# Designing a nanobody against a PC4 C-terminal domain protein

The target is a transcriptional coactivator p15 (PC4) C-terminal domain-containing protein from unclassified Elusimicrobiota.

Target sequence: MNSTLVDKVVKNKLEEIWVSALRNNLVDIRIYFYFPNQPEPKPTKKGIWISFKHIPKLIQAFEKLIANPEALVDVELKSDKKSQLRTYSAKYDNKNLVHIRQFYLKAGEFAPGRGIAFPLDVLPRMIEALKKAAPLDGKV

Starting nanobody, numbered sequentially along its chain: QVQLQESGGGLVQAGGSLRLSCAASGSISGVIAWTWYRQAPGKQREWVATMAADGDTYYASSVEGRFTLSRDNAKNTVYLQMNSLKPEDTAVYYCNLILTSGSYWGQGTQVTVSS

None of these binders has been made or tested, so all structures and effects on binding are predictions.

## CDR2 and neighbouring loops

What does D56->G + Y58->R, both in the binder's CDR2, do to the starting design?

Result: The variant scores far below it and has no reliable pose. In the starting design, D56 forms a salt bridge with target K11 and rests against K46, while Y58 hydrogen-bonds to target E15 and packs against E15, F33, T44 and K46. Glycine removes the acid, and arginine replaces a ring with a positive charge near a target lysine. Either could be costly. The starting design remains the incumbent, the best so far.

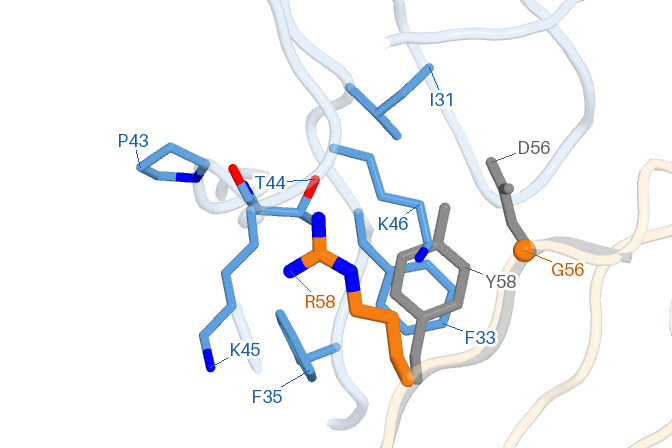
D56->G + Y58->R overlaid on the earlier pose near target F33, T44 and K46, with old side chains gray, new ones orange and target residues blue. Only one of the repeated predictions is pictured each time, with dashes for its possible hydrogen bonds; only those that persist from model to model count as bonds in the text.

How does Y58->W + I98->L, spanning CDR2 and CDR3, compare?

Result: It is predicted to impair binding, and the model cannot place it with confidence. Tryptophan keeps an aromatic ring at binder position 58, but it is larger and lacks the hydroxyl suited to target E15. Binder I98 only grazes target L14, although its share of the loss cannot be separated out.

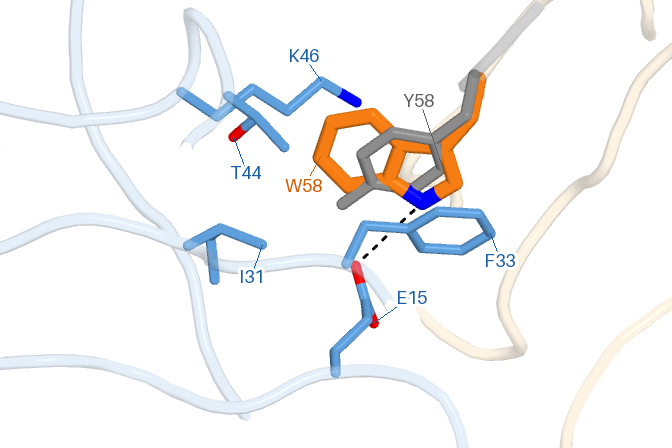
Y58->W beside target E15, F33, T44 and K46.

What happens with D54->N alone, in CDR2?

Result: Predicted binding is greatly diminished, and no dependable pose emerges. Binder D54 makes a salt bridge with target K11 and leans on L97, but also lies near the like charge of E15. Asparagine has almost the same shape without the charge, which suggests that the attraction to K11 is worth more than relief from E15.

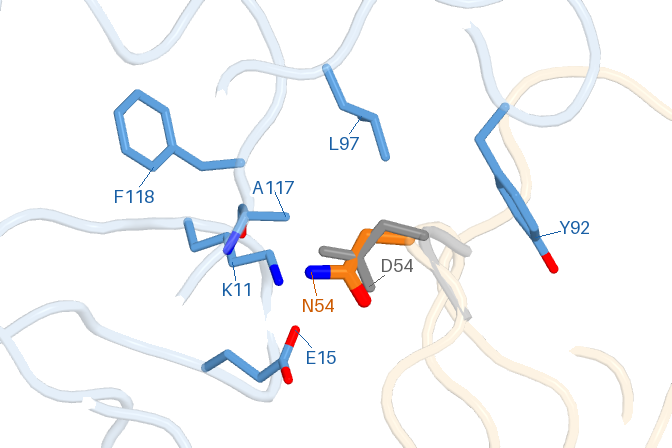
D54->N overlaid on the earlier pose near target K11, E15 and L97.

How does the CDR2 pair T50->S + Y58->N fare?

Result: This variant scores far below the incumbent, with its placement uncertain. Binder T50 and Y58 both lie against target F33. Serine gives up a methyl group and asparagine an entire ring, so the pair probably leaves that phenylalanine poorly covered.

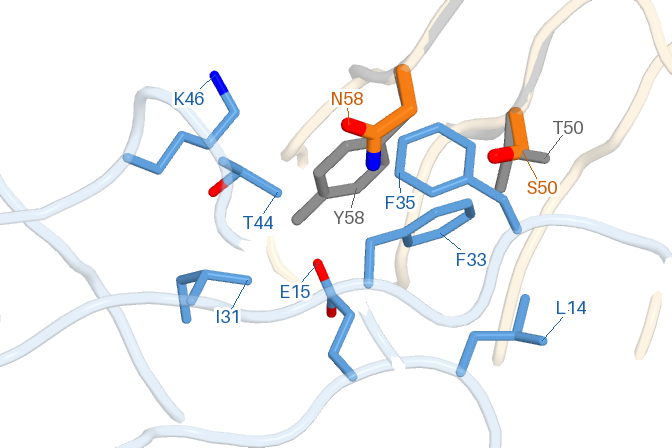
T50->S + Y58->N overlaid on the earlier pose near target E15, F33 and T44.

## CDR1 beside target L14

What is the effect of A33->G in the binder's CDR1?

Result: The mutation is predicted to impair binding severely and leaves no trustworthy pose. Binder A33 makes only marginal contact with target L14, so the contacts do not explain a loss this large. Glycine may loosen the backbone where the loop joins the framework.

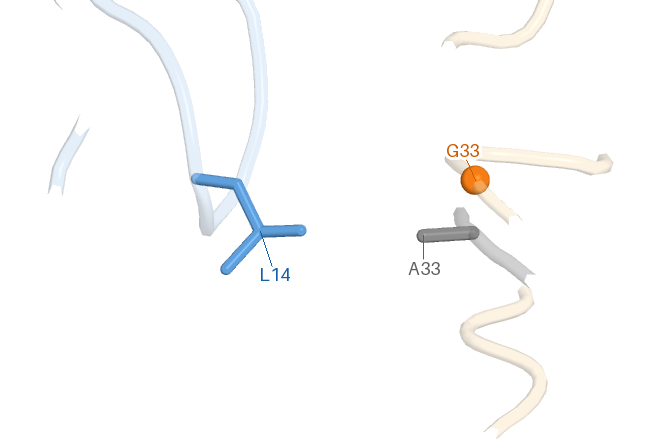
A33->G beside target L14.

## The CDR2 face toward target F33

What comes of T50->V + Y58->W?

Result: The variant scores about level with the incumbent, which stays. Binder V50 keeps the contact with target F33 and adds F35. W58 packs against target F33, F35 and T44, but has neither the tyrosine's hydrogen bond to E15 nor its contact with K46.

The binder also shifts. Its D54 moves away from target K11, E15 and L97 to form a salt bridge with K46, and its I32 reaches target L14. The added nonpolar packing and new charge partner appear to balance what is lost.

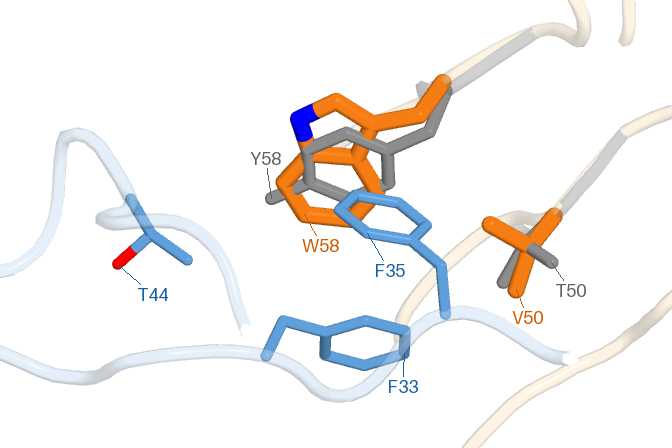
T50->V + Y58->W near target F33, F35 and T44, with the old binder laid onto the new pose.

Where does D54->G + Y58->F rank?

Result: It scores far below the incumbent, and its pose is unresolved. Glycine removes the binder acid paired with target K11, while phenylalanine keeps the ring at position 58 but drops the hydroxyl for target E15. Since D54->N is already very damaging, this result says little about the hydroxyl itself.

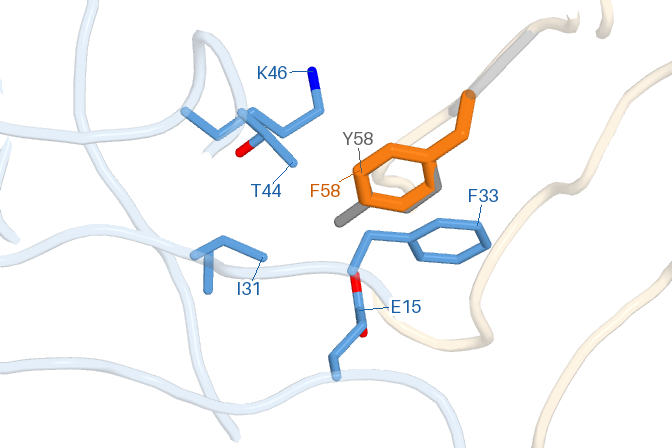
Y58->F overlaid on the earlier pose near target E15, F33, T44 and K46.

What does Y58->N do by itself?

Result: A steep fall in binding is predicted, without a reliable pose. Asparagine can form hydrogen bonds, but is probably too short to span target E15, F33, T44 and K46 as tyrosine does. This mutation alone is enough for a loss like that of T50->S + Y58->N, leaving the effect of the serine unknown.

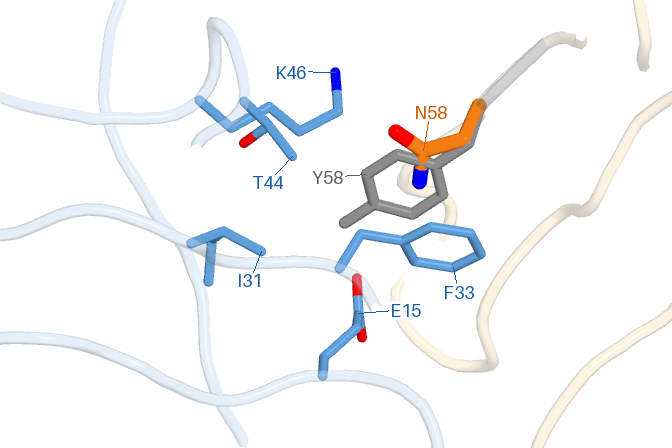
Y58->N overlaid on the earlier pose near target E15, F33, T44 and K46.

## The CDR2 turn and the surface around target K11

How does the binder respond to A52->I in CDR2?

Result: The mutation is predicted to boost binding greatly, and this variant becomes the incumbent. Binder A52 only brushes target E15, whereas I52 packs against both L14 and E15. The branched hydrocarbon probably fills space that alanine leaves open, meeting the leucine and the nonpolar stem of the glutamate at no cost to the existing contacts.

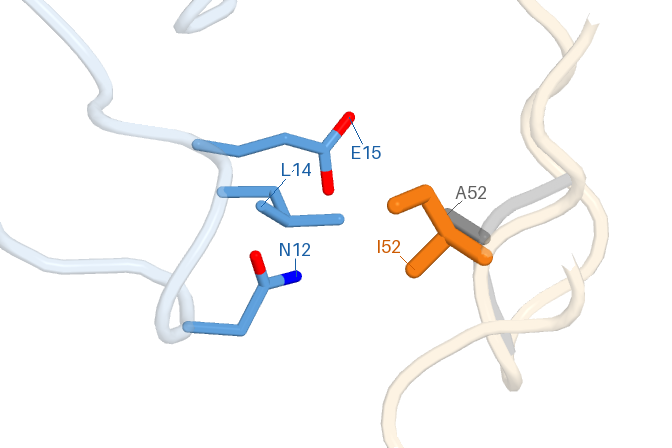
A52->I beside target N12, L14 and E15.

With I52 in place, what does I52->W + D54->Y do?

Result: It scores far below the new incumbent and cannot be positioned confidently. Tryptophan may be too bulky for the space that isoleucine occupies against target L14 and E15. Tyrosine at binder position 54 also gives up the salt bridge to target K11.

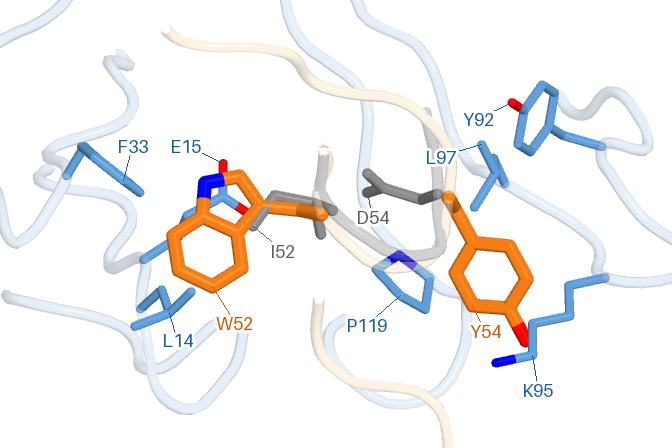
I52->W + D54->Y overlaid on the earlier pose near target L14, E15, K95 and L97.

How does I52->F + I98->V, in CDR2 and CDR3, turn out?

Result: Binding is predicted to diminish sharply, with no credible pose. A flat, rigid ring may fit against target L14 and E15 less well than a branched chain. Binder I98 has only glancing contact with target K13 and L14, but shortening it could also contribute.

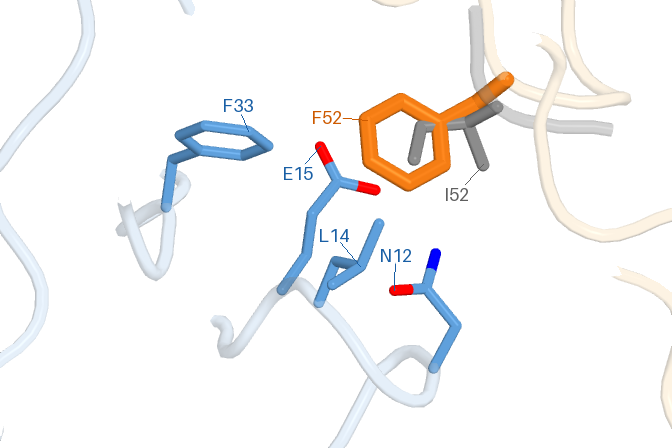
I52->F beside target N12, L14, E15 and F33.

What about D54->Y on its own?

Result: The variant scores below the incumbent. Binder Y54 packs against target K95, L97 and P119, which apparently repays only part of the lost salt bridge with K11. This variant retains a pose and loses less than I52->W + D54->Y, so the tryptophan in that pair adds damage of its own.

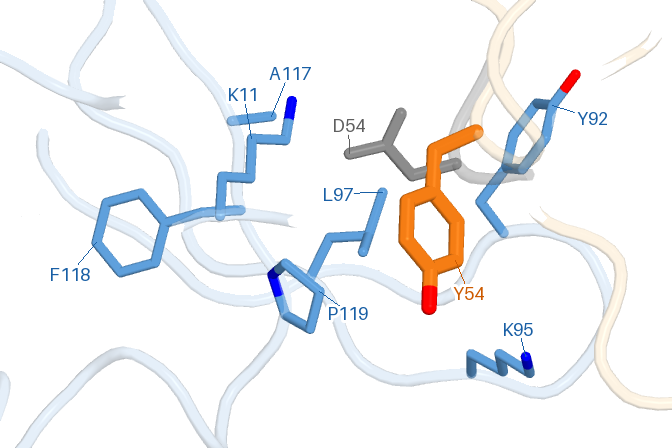
D54->Y among target K11, K95, L97 and P119.

What follows from A53->H + D56->T in CDR2?

Result: The pair is predicted to impair binding heavily, and the pose becomes uncertain. Binder A53 sits just within reach of target Y92 and K95, where histidine may be crowded. Threonine removes the salt bridge from binder D56 to target K11. Both variants that replace D56 fare badly, though each carries a second mutation.

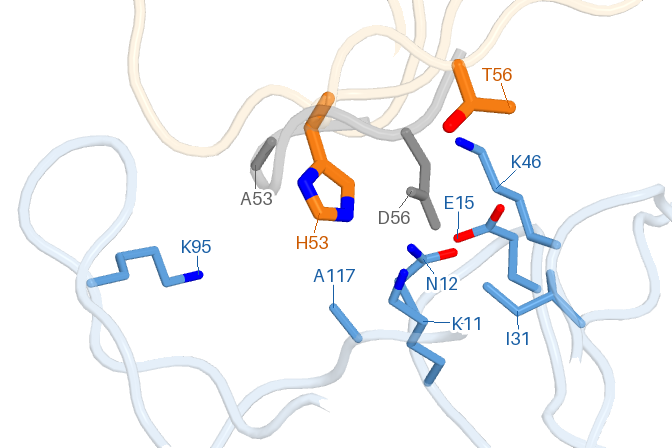
A53->H + D56->T near target K11, E15, K46 and K95.

How does G55->V + T57->K, also in CDR2, compare?

Result: It is predicted to improve binding and takes over as the incumbent. Binder G55 hardly meets target Y92, while V55 packs against both Y92 and L97, a nonpolar patch well suited to valine. K57 keeps the backbone hydrogen bond that T57 makes to target K46.

Nearby, binder D54 trades its contact with target L97 for P119, and binder D56 now packs against target E15. The valine's packing is a plausible explanation, but neither mutation is tried alone, so the gain belongs to the pair.

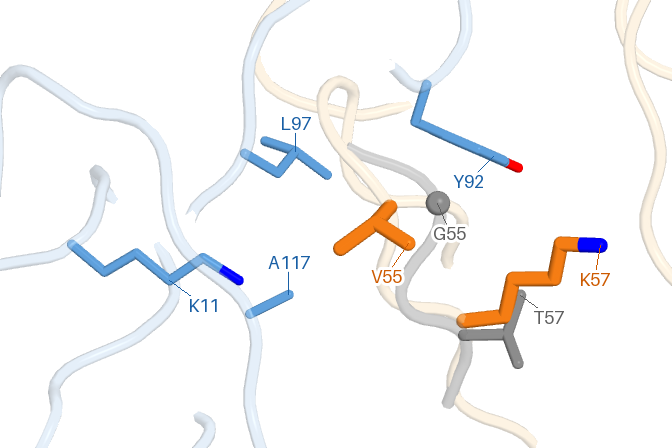
G55->V + T57->K near target K11, Y92, L97 and A117.

## The CDR2 contacts with target E15

On this incumbent, what does D54->N + Y58->W do?

Result: The variant scores far lower and lacks a dependable pose. It removes the charge that pairs binder D54 with target K11, along with the Y58 hydroxyl suited to target E15. The packing gained at binder positions 52 and 55 seems unable to make up for both changes.

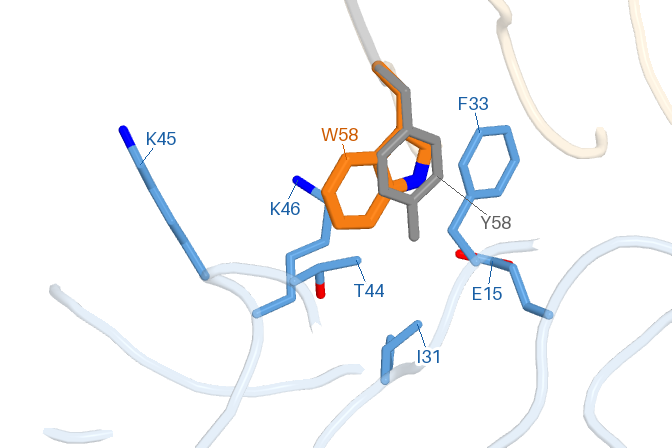
Y58->W overlaid on the earlier pose near target E15, F33, T44 and K46.

And what is the effect of Y58->A?

Result: A large drop in binding is predicted, and the binder's placement is unclear. A methyl group can neither hydrogen-bond to target E15 nor cover F33, T44 and K46. As with Y58->N, the result suggests that this position needs a large side chain.

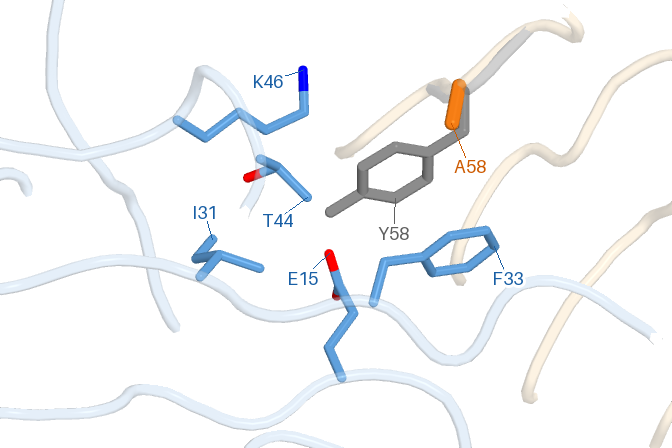
Y58->A overlaid on the earlier pose near target E15, F33, T44 and K46.

## The whole interface

The best design carries A52->I + G55->V + T57->K. It scores far above the starting design, and its interface is predicted with confidence.

Final sequence: QVQLQESGGGLVQAGGSLRLSCAASGSISGVIAWTWYRQAPGKQREWVATMIADVDKYYASSVEGRFTLSRDNAKNTVYLQMNSLKPEDTAVYYCNLILTSGSYWGQGTQVTVSS

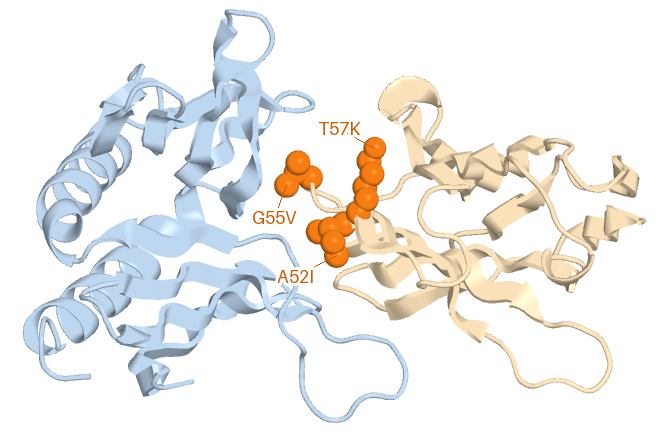
The final complex, with the target pale blue, the binder pale orange and the side chains changed by A52->I + G55->V + T57->K as orange spheres.

What does this target want from a binder?

The predictions favor an interface built around CDR2. Acids at binder positions 54 and 56 pair with target K11 despite the nearby E15, with the more direct evidence at 54. Tyrosine at 58 supplies both a ring for target F33, T44 and K46 and a hydrogen bond to E15. Tryptophan there breaks even only alongside V50, in a shifted pose.

Branched nonpolar side chains suit the spaces beside these anchors: I52 against target L14 and E15, and V55, introduced with K57, against target Y92 and L97. Position 57 holds target K46 through its backbone.

Around this core, binder I32 meets target K13 and binder T50 meets target F33. In the framework, W47 covers target F33, F35 and P36, Y37 touches P36, and R71 and N73 engage target D93. These framework residues are never varied, so their importance is inferred from contacts alone.

The predictions disfavor removing the CDR2 acids, shrinking Y58 and putting glycine at binder position 33. Aromatic rings at 52 also fare poorly in the combinations tried, so a medium-sized branched side chain is the favored choice there.